Mutational analysis of an antibody Fv designed against an ABM domain-containing protein

The target was an ABM domain-containing protein from Methanosarcinaceae.

Target sequence: MTIRVVAKNQVKPEKVQEFMGLCKNLVEETLKEEGCIEYGVYQELENPEALTMLEEWKDESSLDEHLKSNHFREIFPLLSECLEKETEISICRKKL

Starting Fv, numbered sequentially along each chain: VH: QVQLVQSGAEVKKPGASVKVSCKASGYLILYRAIHWVRQAPGQGLEYMGWIVLKDGKTNYAQKFQGRVTMTRDTSISTVYMEVRRLRSDDTAVYYCATGLSPIHVWGQGTLVTVSS VL: DIVMTQSPSSLSASVGDRVTITCRASQNVIDFLHWYQHEPGKAPKLLIYAASNLQGGVTSRFSGSGSGTDFTLTISTLQPEDFATYYCLQDWDDPYTFGGGTKVDIK

Predicted structure:
């Protein structure tokens, strides 16, 4: 049973490119983690400031290791500075 | 590392209420459900329900609806479980627990004794 | 509510015995069935999650099998520290429900 994370970000319009650059680095390092099944950034087609992280992890332990990682701890605060509002996070278990 | 720390043992008379606290720590703990489970002497584990720390959404097992209220204080990362109109058969150790599936991080337990 | 029927309710066994405990769900829970060990005075301890996965730090003497409605916990070679009460839990649907428990006593 895997863990799905959906993290919806509303980015300040002038910060979208900075946010995407930081995300590129975060995605590259995160995909190297053994427990990472999926990790990507998705932009809404008609709302380019709305950027969502879609993640999938082997288990809760794998997600916990990600949250402790250097690349997450170093990049996440910088991403947060780009936001209009606090990220909306859903943590889901896969049932079907 | 997720940790749960509960308030101390309580002794109550029938008809009174008890409120047990569970302080949670850990990354993203606000988005997790905190579950409550009890065990009366000589009985099995009994699931009571859950509360999400961030928004206070609750779900109660049917047996406990109407007598149990769960609340939270996000500023101190603490949930509370209150049992009203206590009866002697509410004497139990009460546990808070969490985990994404299954629950696997447990508080130390809180003994509530209801005696006349 | 999903009813979890656990068998036996108690058993007596000797160190070295193979012990088998069963749990039956009143509905299909797929593999959302988990096994815990509980000793008086301690919090419950997760042994097996999702029917058959050994929790980290748990001895490989414990194993789980089954899916759907019928599940089994096996202790291959009983040790002194294994005398405890064992519970299954389903978390497929709210409210979560425990089995009635199986107390494993020294013979």
């Amino acid at each position: 049973m895997t863990i799905r994370v959906v993290a919806k970000n509303q980015v300040k319009p002038e910060k979208v490119q900075e946010f995407m650059g930081l995300c590129k680095n975060l995605v590259e390092e995160t995909l190297k983690e053994e427990g990472c099944i999926e990790y990507g950034v998705y932009q809404e087609l008609e709302n380019p400031e709305a950027l969502t992280m879609l993640e999938e992890w082997k288990d809760e332990s794998s997600l916990d290791e990600h949250l402790k990682s250097n690349h997450f701890r170093e990049i996440f605060p910088l991403l947060s500075e780009c936001l209009e509002k606090e990220t909306e996070i859903s943590i889901c278990r896969k049932k079907l | 590392q997720v940790q749960l720390v509960q308030s101390g043992a309580e002794v109550k008379k029938p008809g009174a209420s008890v409120k047990v606290s569970c302080k949670a720590s850990g990354y993203l703990i606000l988005y997790r459900a905190i579950h409550w489970v009890r065990q009366a002497p000589g009985q099995g584990l009994e699931y009571m329900g859950w509360i999400v720390l961030k928004d206070g959404k609750t779900n109660y097992a049917q047996k406990f609806q109407g007598r149990v209220t769960m609340t939270r204080d996000t500023s101190i990362s603490t949930v509370y479980m209150e049992v009203r109109r206590l009866r002697s058969d509410d004497t139990a150790v009460y546990y808070c627990a969490t985990g994404l599936s299954p629950i696997h991080v447990w508080g130390q337990g809180t003994l509530v004794t209801v005696s006349s | 509510d999903i009813v979890m029927t656990q068998s036996p309710s108690s058993l007596s066994a000797s160190v070295g015995d193979r012990v088998t405990i069963t749990c039956r769900a009143s509905q299909n829970v797929i593999d959302f069935l988990h096994w815990y060990q509980h000793e008086p005075g301690k919090a419950p301890k997760l042994l097996i999650y999702a029917a058959s996965n050994l929790q980290g730090g748990v001895t490989s003497r414990f194993s789980g099998s089954g899916s759907g409605t019928d599940f089994t916990l096996t202790i291959s070679t009983l040790q002194p520290e294994d005398f405890a009460t064992y519970y299954c839990l389903q978390d497929w649907d709210d409210p979560y429900t425990f089995g009635g428990g199986t107390k494993v006593d020294i013979k």

All structures and effects on binding reported here came from computation, not from experiment.

The first variant carried heavy-chain R32L in CDR-H1, where the arginine formed salt bridges with target E60 and D64. With R32L, the predicted association with the target deteriorated, and the starting design remained the current lead. The variant could not be placed reliably. Leucine may have been a poor fit beside two carboxylates, although this did not establish that a positive charge was required.

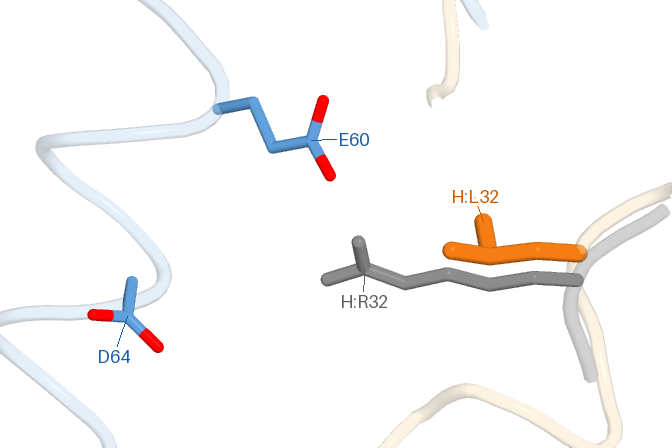
Heavy-chain R32L beside target E60 and D64, with the old side chain in gray, the new one in orange and target residues in blue. Only one of the repeated predictions is pictured each time, with dashes for its possible hydrogen bonds; some don't hold up in repeat predictions, and the text doesn't count them.

Heavy-chain L28E was combined with light-chain D91E. L28, in CDR-H1, lay against target L67 and I91, while D91, in CDR-L3, held target R93 through a salt bridge and a backbone hydrogen bond. Evaluation suggested far poorer binding, and the pair was discarded. No dependable binding mode emerged. A charge on a hydrophobic patch or a lengthened salt-bridge partner could each have been responsible.

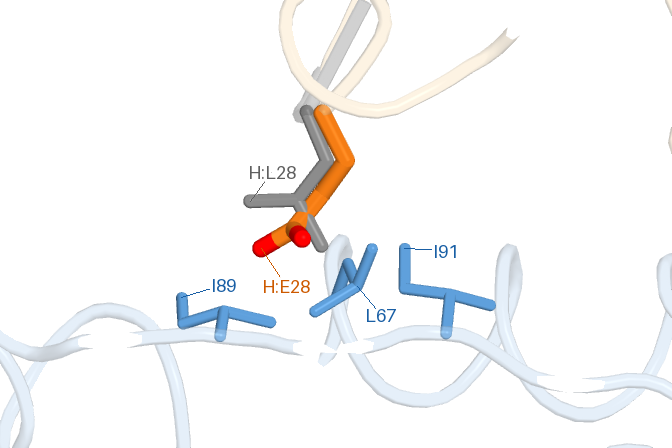
Heavy-chain L28E, overlaid on the earlier pose, with target L67, I89 and I91.

The next variant paired heavy-chain R32Y, again replacing the partner of target E60 and D64, with heavy-chain P102A, at a CDR-H3 position with no persistent target contact. Introducing both raised the predicted affinity, and this variant became the current lead. Y32 and A102 only grazed target E60, but heavy-chain Y27 gained contact with target F76, heavy-chain Y31 reached target I91, and heavy-chain H104 hydrogen-bonded to E60. The arginine salt bridges were therefore dispensable in this setting. The loops may have settled more favorably, though neither mutation could be credited alone.

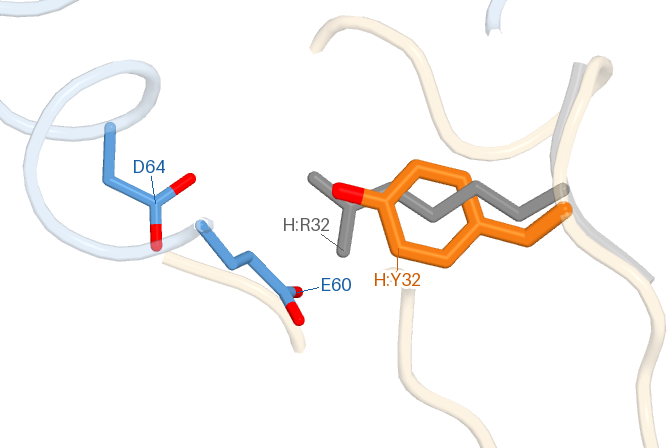
Heavy-chain R32Y with target E60 and D64.

Heavy-chain Y31N and Y32L replaced two adjacent tyrosines, the first resting on target strand residues I89 and I91 and the second brushing target E60. The computed result was a large regression from the current lead, which was kept. The complex was too uncertain to assign contacts. Asparagine would cover the isoleucines poorly, and leucine at position 32 had already fared badly, so both may have contributed.

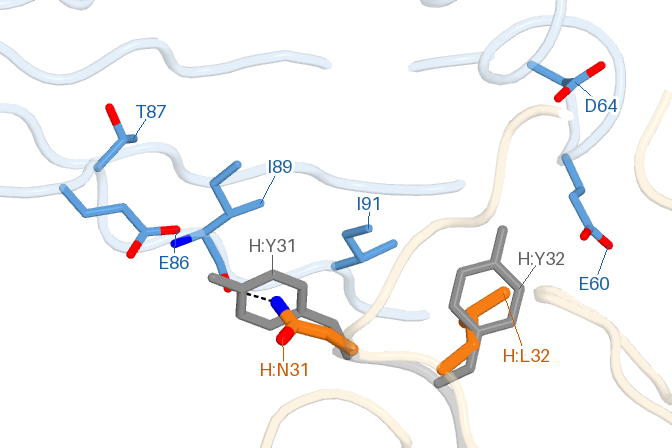
Heavy-chain Y31N and Y32L with target E60, D64, I89 and I91.

Heavy-chain L100A was tested with light-chain W92I. L100, in CDR-H3, packed against target I3, E60 and I91 and made a backbone hydrogen bond to E60. W92, in CDR-L3, lay along target K95 and bonded to it through the backbone. The mutations rendered the binder far weaker in the prediction and were dropped. No reliable pose was obtained, plausibly because both removed nonpolar surface from the interface.

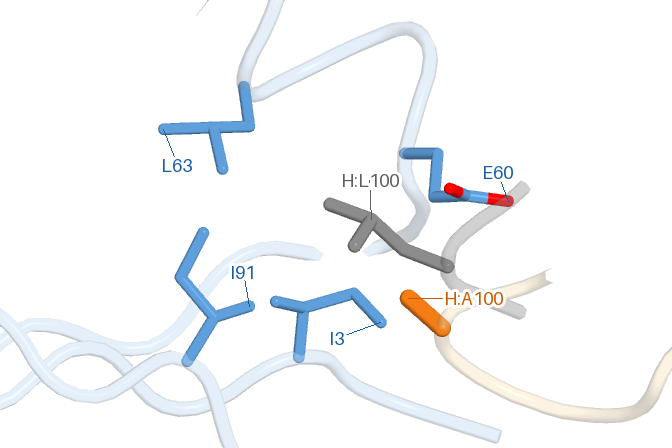
Heavy-chain L100A with target I3, E60, L63 and I91.

Heavy-chain K57L altered a CDR-H2 residue that had no lasting contact with the target. With K57L, the modelled association held about steady, and the current lead was unchanged. Leucine made no lasting contact either, consistent with a position outside the interface.

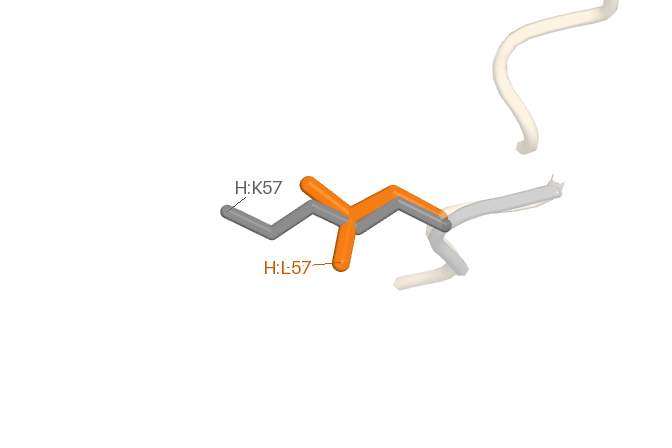
Heavy-chain K57L, with no target residue near enough to be drawn.

Heavy-chain Y27I replaced a CDR-H1 ring that sat against target helix residues L67, F72 and F76. The calculation suggested essentially unchanged binding, and the mutation was not adopted. Isoleucine retained only L67, while heavy-chain S101 gained a backbone hydrogen bond to target R93. That bond, or removal of a polar hydroxyl from a hydrophobic site, may have offset the lost aromatic contacts.

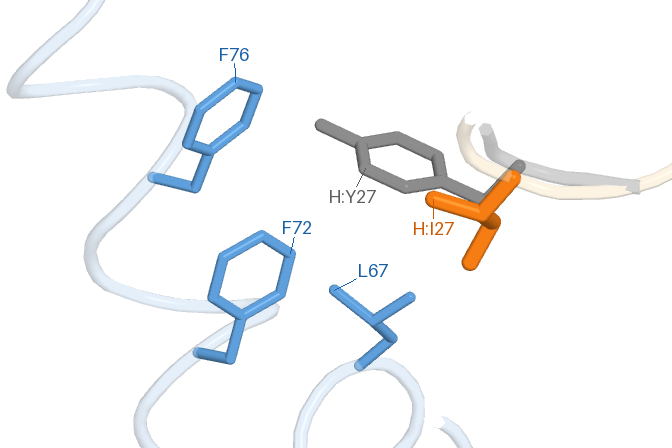
Heavy-chain Y27I with target L67, F72 and F76.

Heavy-chain Y27F removed only the hydroxyl from the same tyrosine facing target L67, F72 and F76. Introducing it raised the predicted affinity, making this variant the current lead. Phenylalanine kept all three contacts. The patch probably suited a wholly nonpolar side chain, and phenylalanine, unlike isoleucine, shed the hydroxyl while still reaching both target rings.

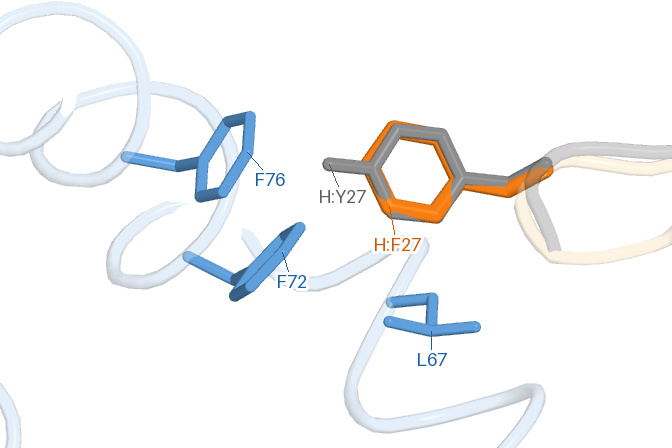
Heavy-chain Y27F with target L67, F72 and F76.

Heavy-chain Y31D and S101N were then made together. Y31 covered target I89 and I91, and S101, in CDR-H3, made a backbone hydrogen bond to target R93. The pair was a computed regression from the current lead and was set aside. D31 still touched both isoleucines. N101 kept the R93 bond, added hydrogen bonds to the backbone of target M1 and E60, and packed against target M1, I3 and D59, while light-chain A50 also reached M1. The cost of a carboxylate against hydrophobic residues may have outweighed these additions.

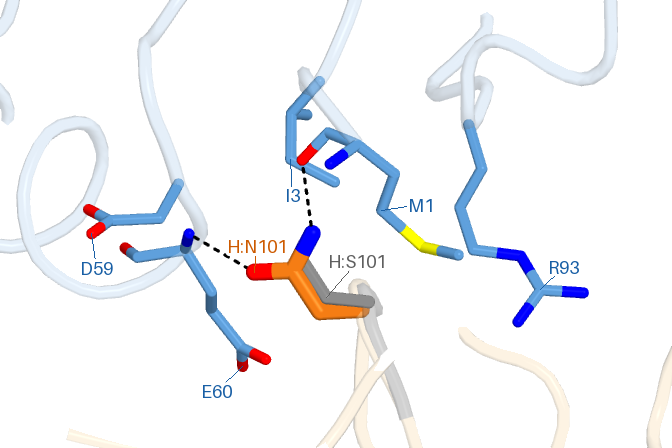
Heavy-chain S101N with target M1, I3, D59, E60 and R93.

Light-chain F32V shrank a CDR-L1 side chain that packed against target M1, R93 and K95. It rendered the binder weaker in the model and was not retained. Valine made only marginal contact with M1 and R93 and lost K95, although light-chain W92 picked up target L96. A broad ring was probably needed to span these long, flexible side chains.

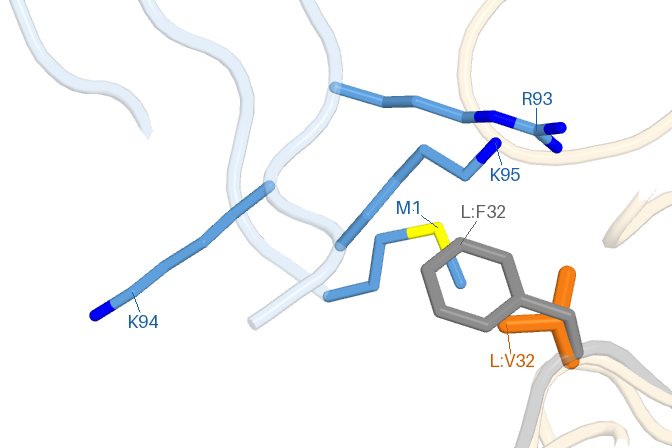
Light-chain F32V with target M1, R93, K94 and K95.

Heavy-chain L28I and L100H changed two leucines that both touched target I91, with L28 also contacting target L67, and L100 target I3 and E60. With these mutations, the predicted association deteriorated sharply, and the current lead stood. No trustworthy placement was found. A polar imidazole may have been unsuited to the L100 site, but a cost from the altered branching at position 28 could not be excluded.

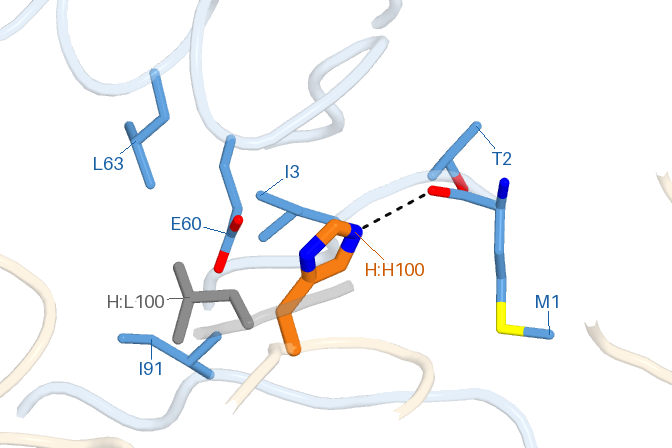
Heavy-chain L100H with target I3, E60, L63 and I91.

Heavy-chain S101Y enlarged the serine whose backbone bonded to target R93. Modelling suggested poorer binding, so the serine was kept. Tyrosine preserved that bond and added packing against target I3 and D59. These contacts did not explain the decline, though the ring may have been too bulky for the site.

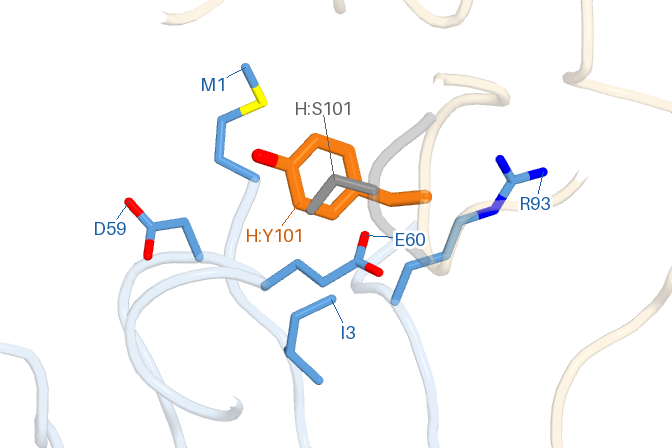
Heavy-chain S101Y with target M1, I3, D59, E60 and R93.

Heavy-chain G99P was paired with light-chain D91T. G99, in CDR-H3, lightly touched target E60, while D91 supplied a salt bridge and backbone hydrogen bond to target R93. Introducing the pair greatly lowered the predicted affinity, and it was rejected. The pose could not be resolved with confidence. Threonine cannot form the salt bridge, and proline may have distorted the loop just before heavy-chain L100, but the effects were not separated.

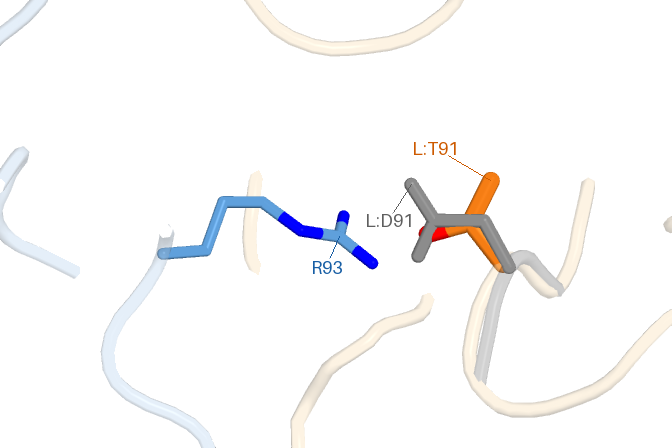
Light-chain D91T, overlaid on the earlier pose, with target R93.

Heavy-chain S101N was next combined with light-chain I30V. S101 had its backbone bond to target R93, and I30, in CDR-L1, skimmed target K95 and L96. The computed result was an improvement, and the variant became the current lead. N101 again hydrogen-bonded to the backbone of target M1 and E60 and packed against target M1, I3 and D59, while its own backbone bonded to E60 and R93. Light-chain A50 gained contact with M1, and V30 made no steady contact. The asparagine network was the likelier source of the gain, although it was never tested alone, and the result pointed to heavy-chain Y31D as the liability in the earlier pairing.

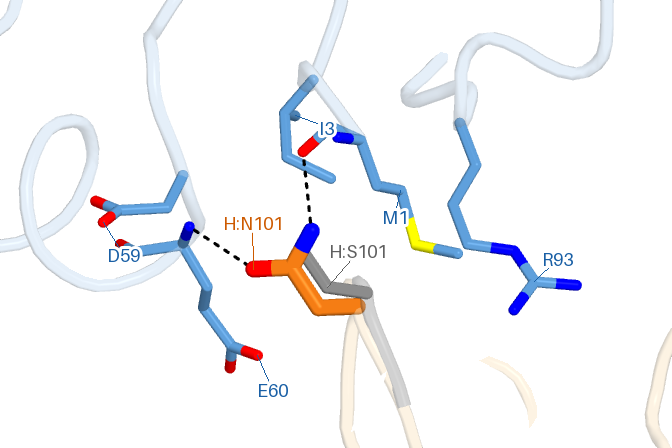
Heavy-chain S101N with target M1, I3, D59, E60 and R93.

Heavy-chain N101F replaced the asparagine that engaged target M1, I3, D59, E60 and R93. The mutation rendered the binder far weaker in the prediction, and asparagine was retained. Phenylalanine touched only M1 and made none of the hydrogen bonds, a loss that a new bond from heavy-chain Y32 to target E60 did not offset. Together with the tyrosine result, this suggested that the site favored a compact polar group over a ring.

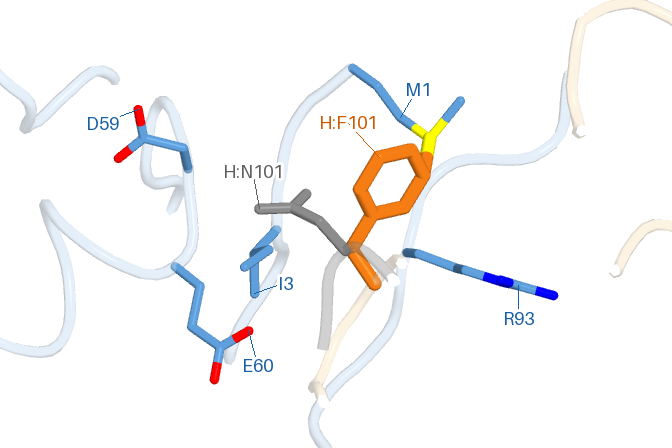
Heavy-chain N101F with target M1, I3, D59, E60 and R93.

The best design overall carried heavy-chain Y27F, R32Y, S101N and P102A and light-chain I30V. It was predicted to bind far better than the starting Fv, with a confidently modelled interface.

Final sequence: VH: QVQLVQSGAEVKKPGASVKVSCKASGFLILYYAIHWVRQAPGQGLEYMGWIVLKDGKTNYAQKFQGRVTMTRDTSISTVYMEVRRLRSDDTAVYYCATGLNAIHVWGQGTLVTVSS VL: DIVMTQSPSSLSASVGDRVTITCRASQNVVDFLHWYQHEPGKAPKLLIYAASNLQGGVTSRFSGSGSGTDFTLTISTLQPEDFATYYCLQDWDDPYTFGGGTKVDIK

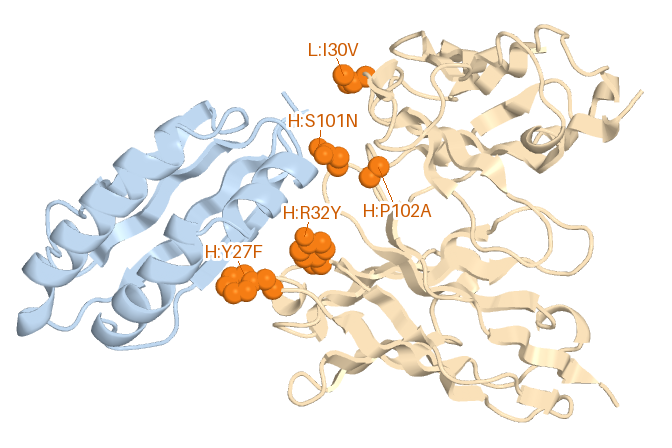
The final complex, with the target in pale blue, the binder in pale orange and side chains that differ from the start as orange spheres.

The predictions favored nonpolar coverage of the target's hydrophobic face, with phenylalanine at heavy-chain 27 against target L67, F72 and F76. Heavy-chain L28, Y31 and L100 surrounded target I91 and extended to L67, I89 and I3, respectively, although the evidence for keeping them came from paired mutations. Heavy-chain 101 was best served by asparagine, bonding to the backbone of target M1 and E60. Near the target's termini, the preferred arrangement was an aromatic ring at light-chain 32, light-chain D91 paired with target R93, and light-chain W92 on target K95 and L96. Heavy-chain K54 and H104 supplied polar contacts to target E86 and E60 but were not varied.

The predictions disfavored rings at heavy-chain 101, leucine at heavy-chain 32 and valine at light-chain 32. Variants that put charged, polar or smaller side chains on the hydrophobic face around target I91, or replaced light-chain D91, also fared worse. Additional contacts did not guarantee better predicted binding, and salt bridges from heavy-chain 32 to target E60 and D64 were not required.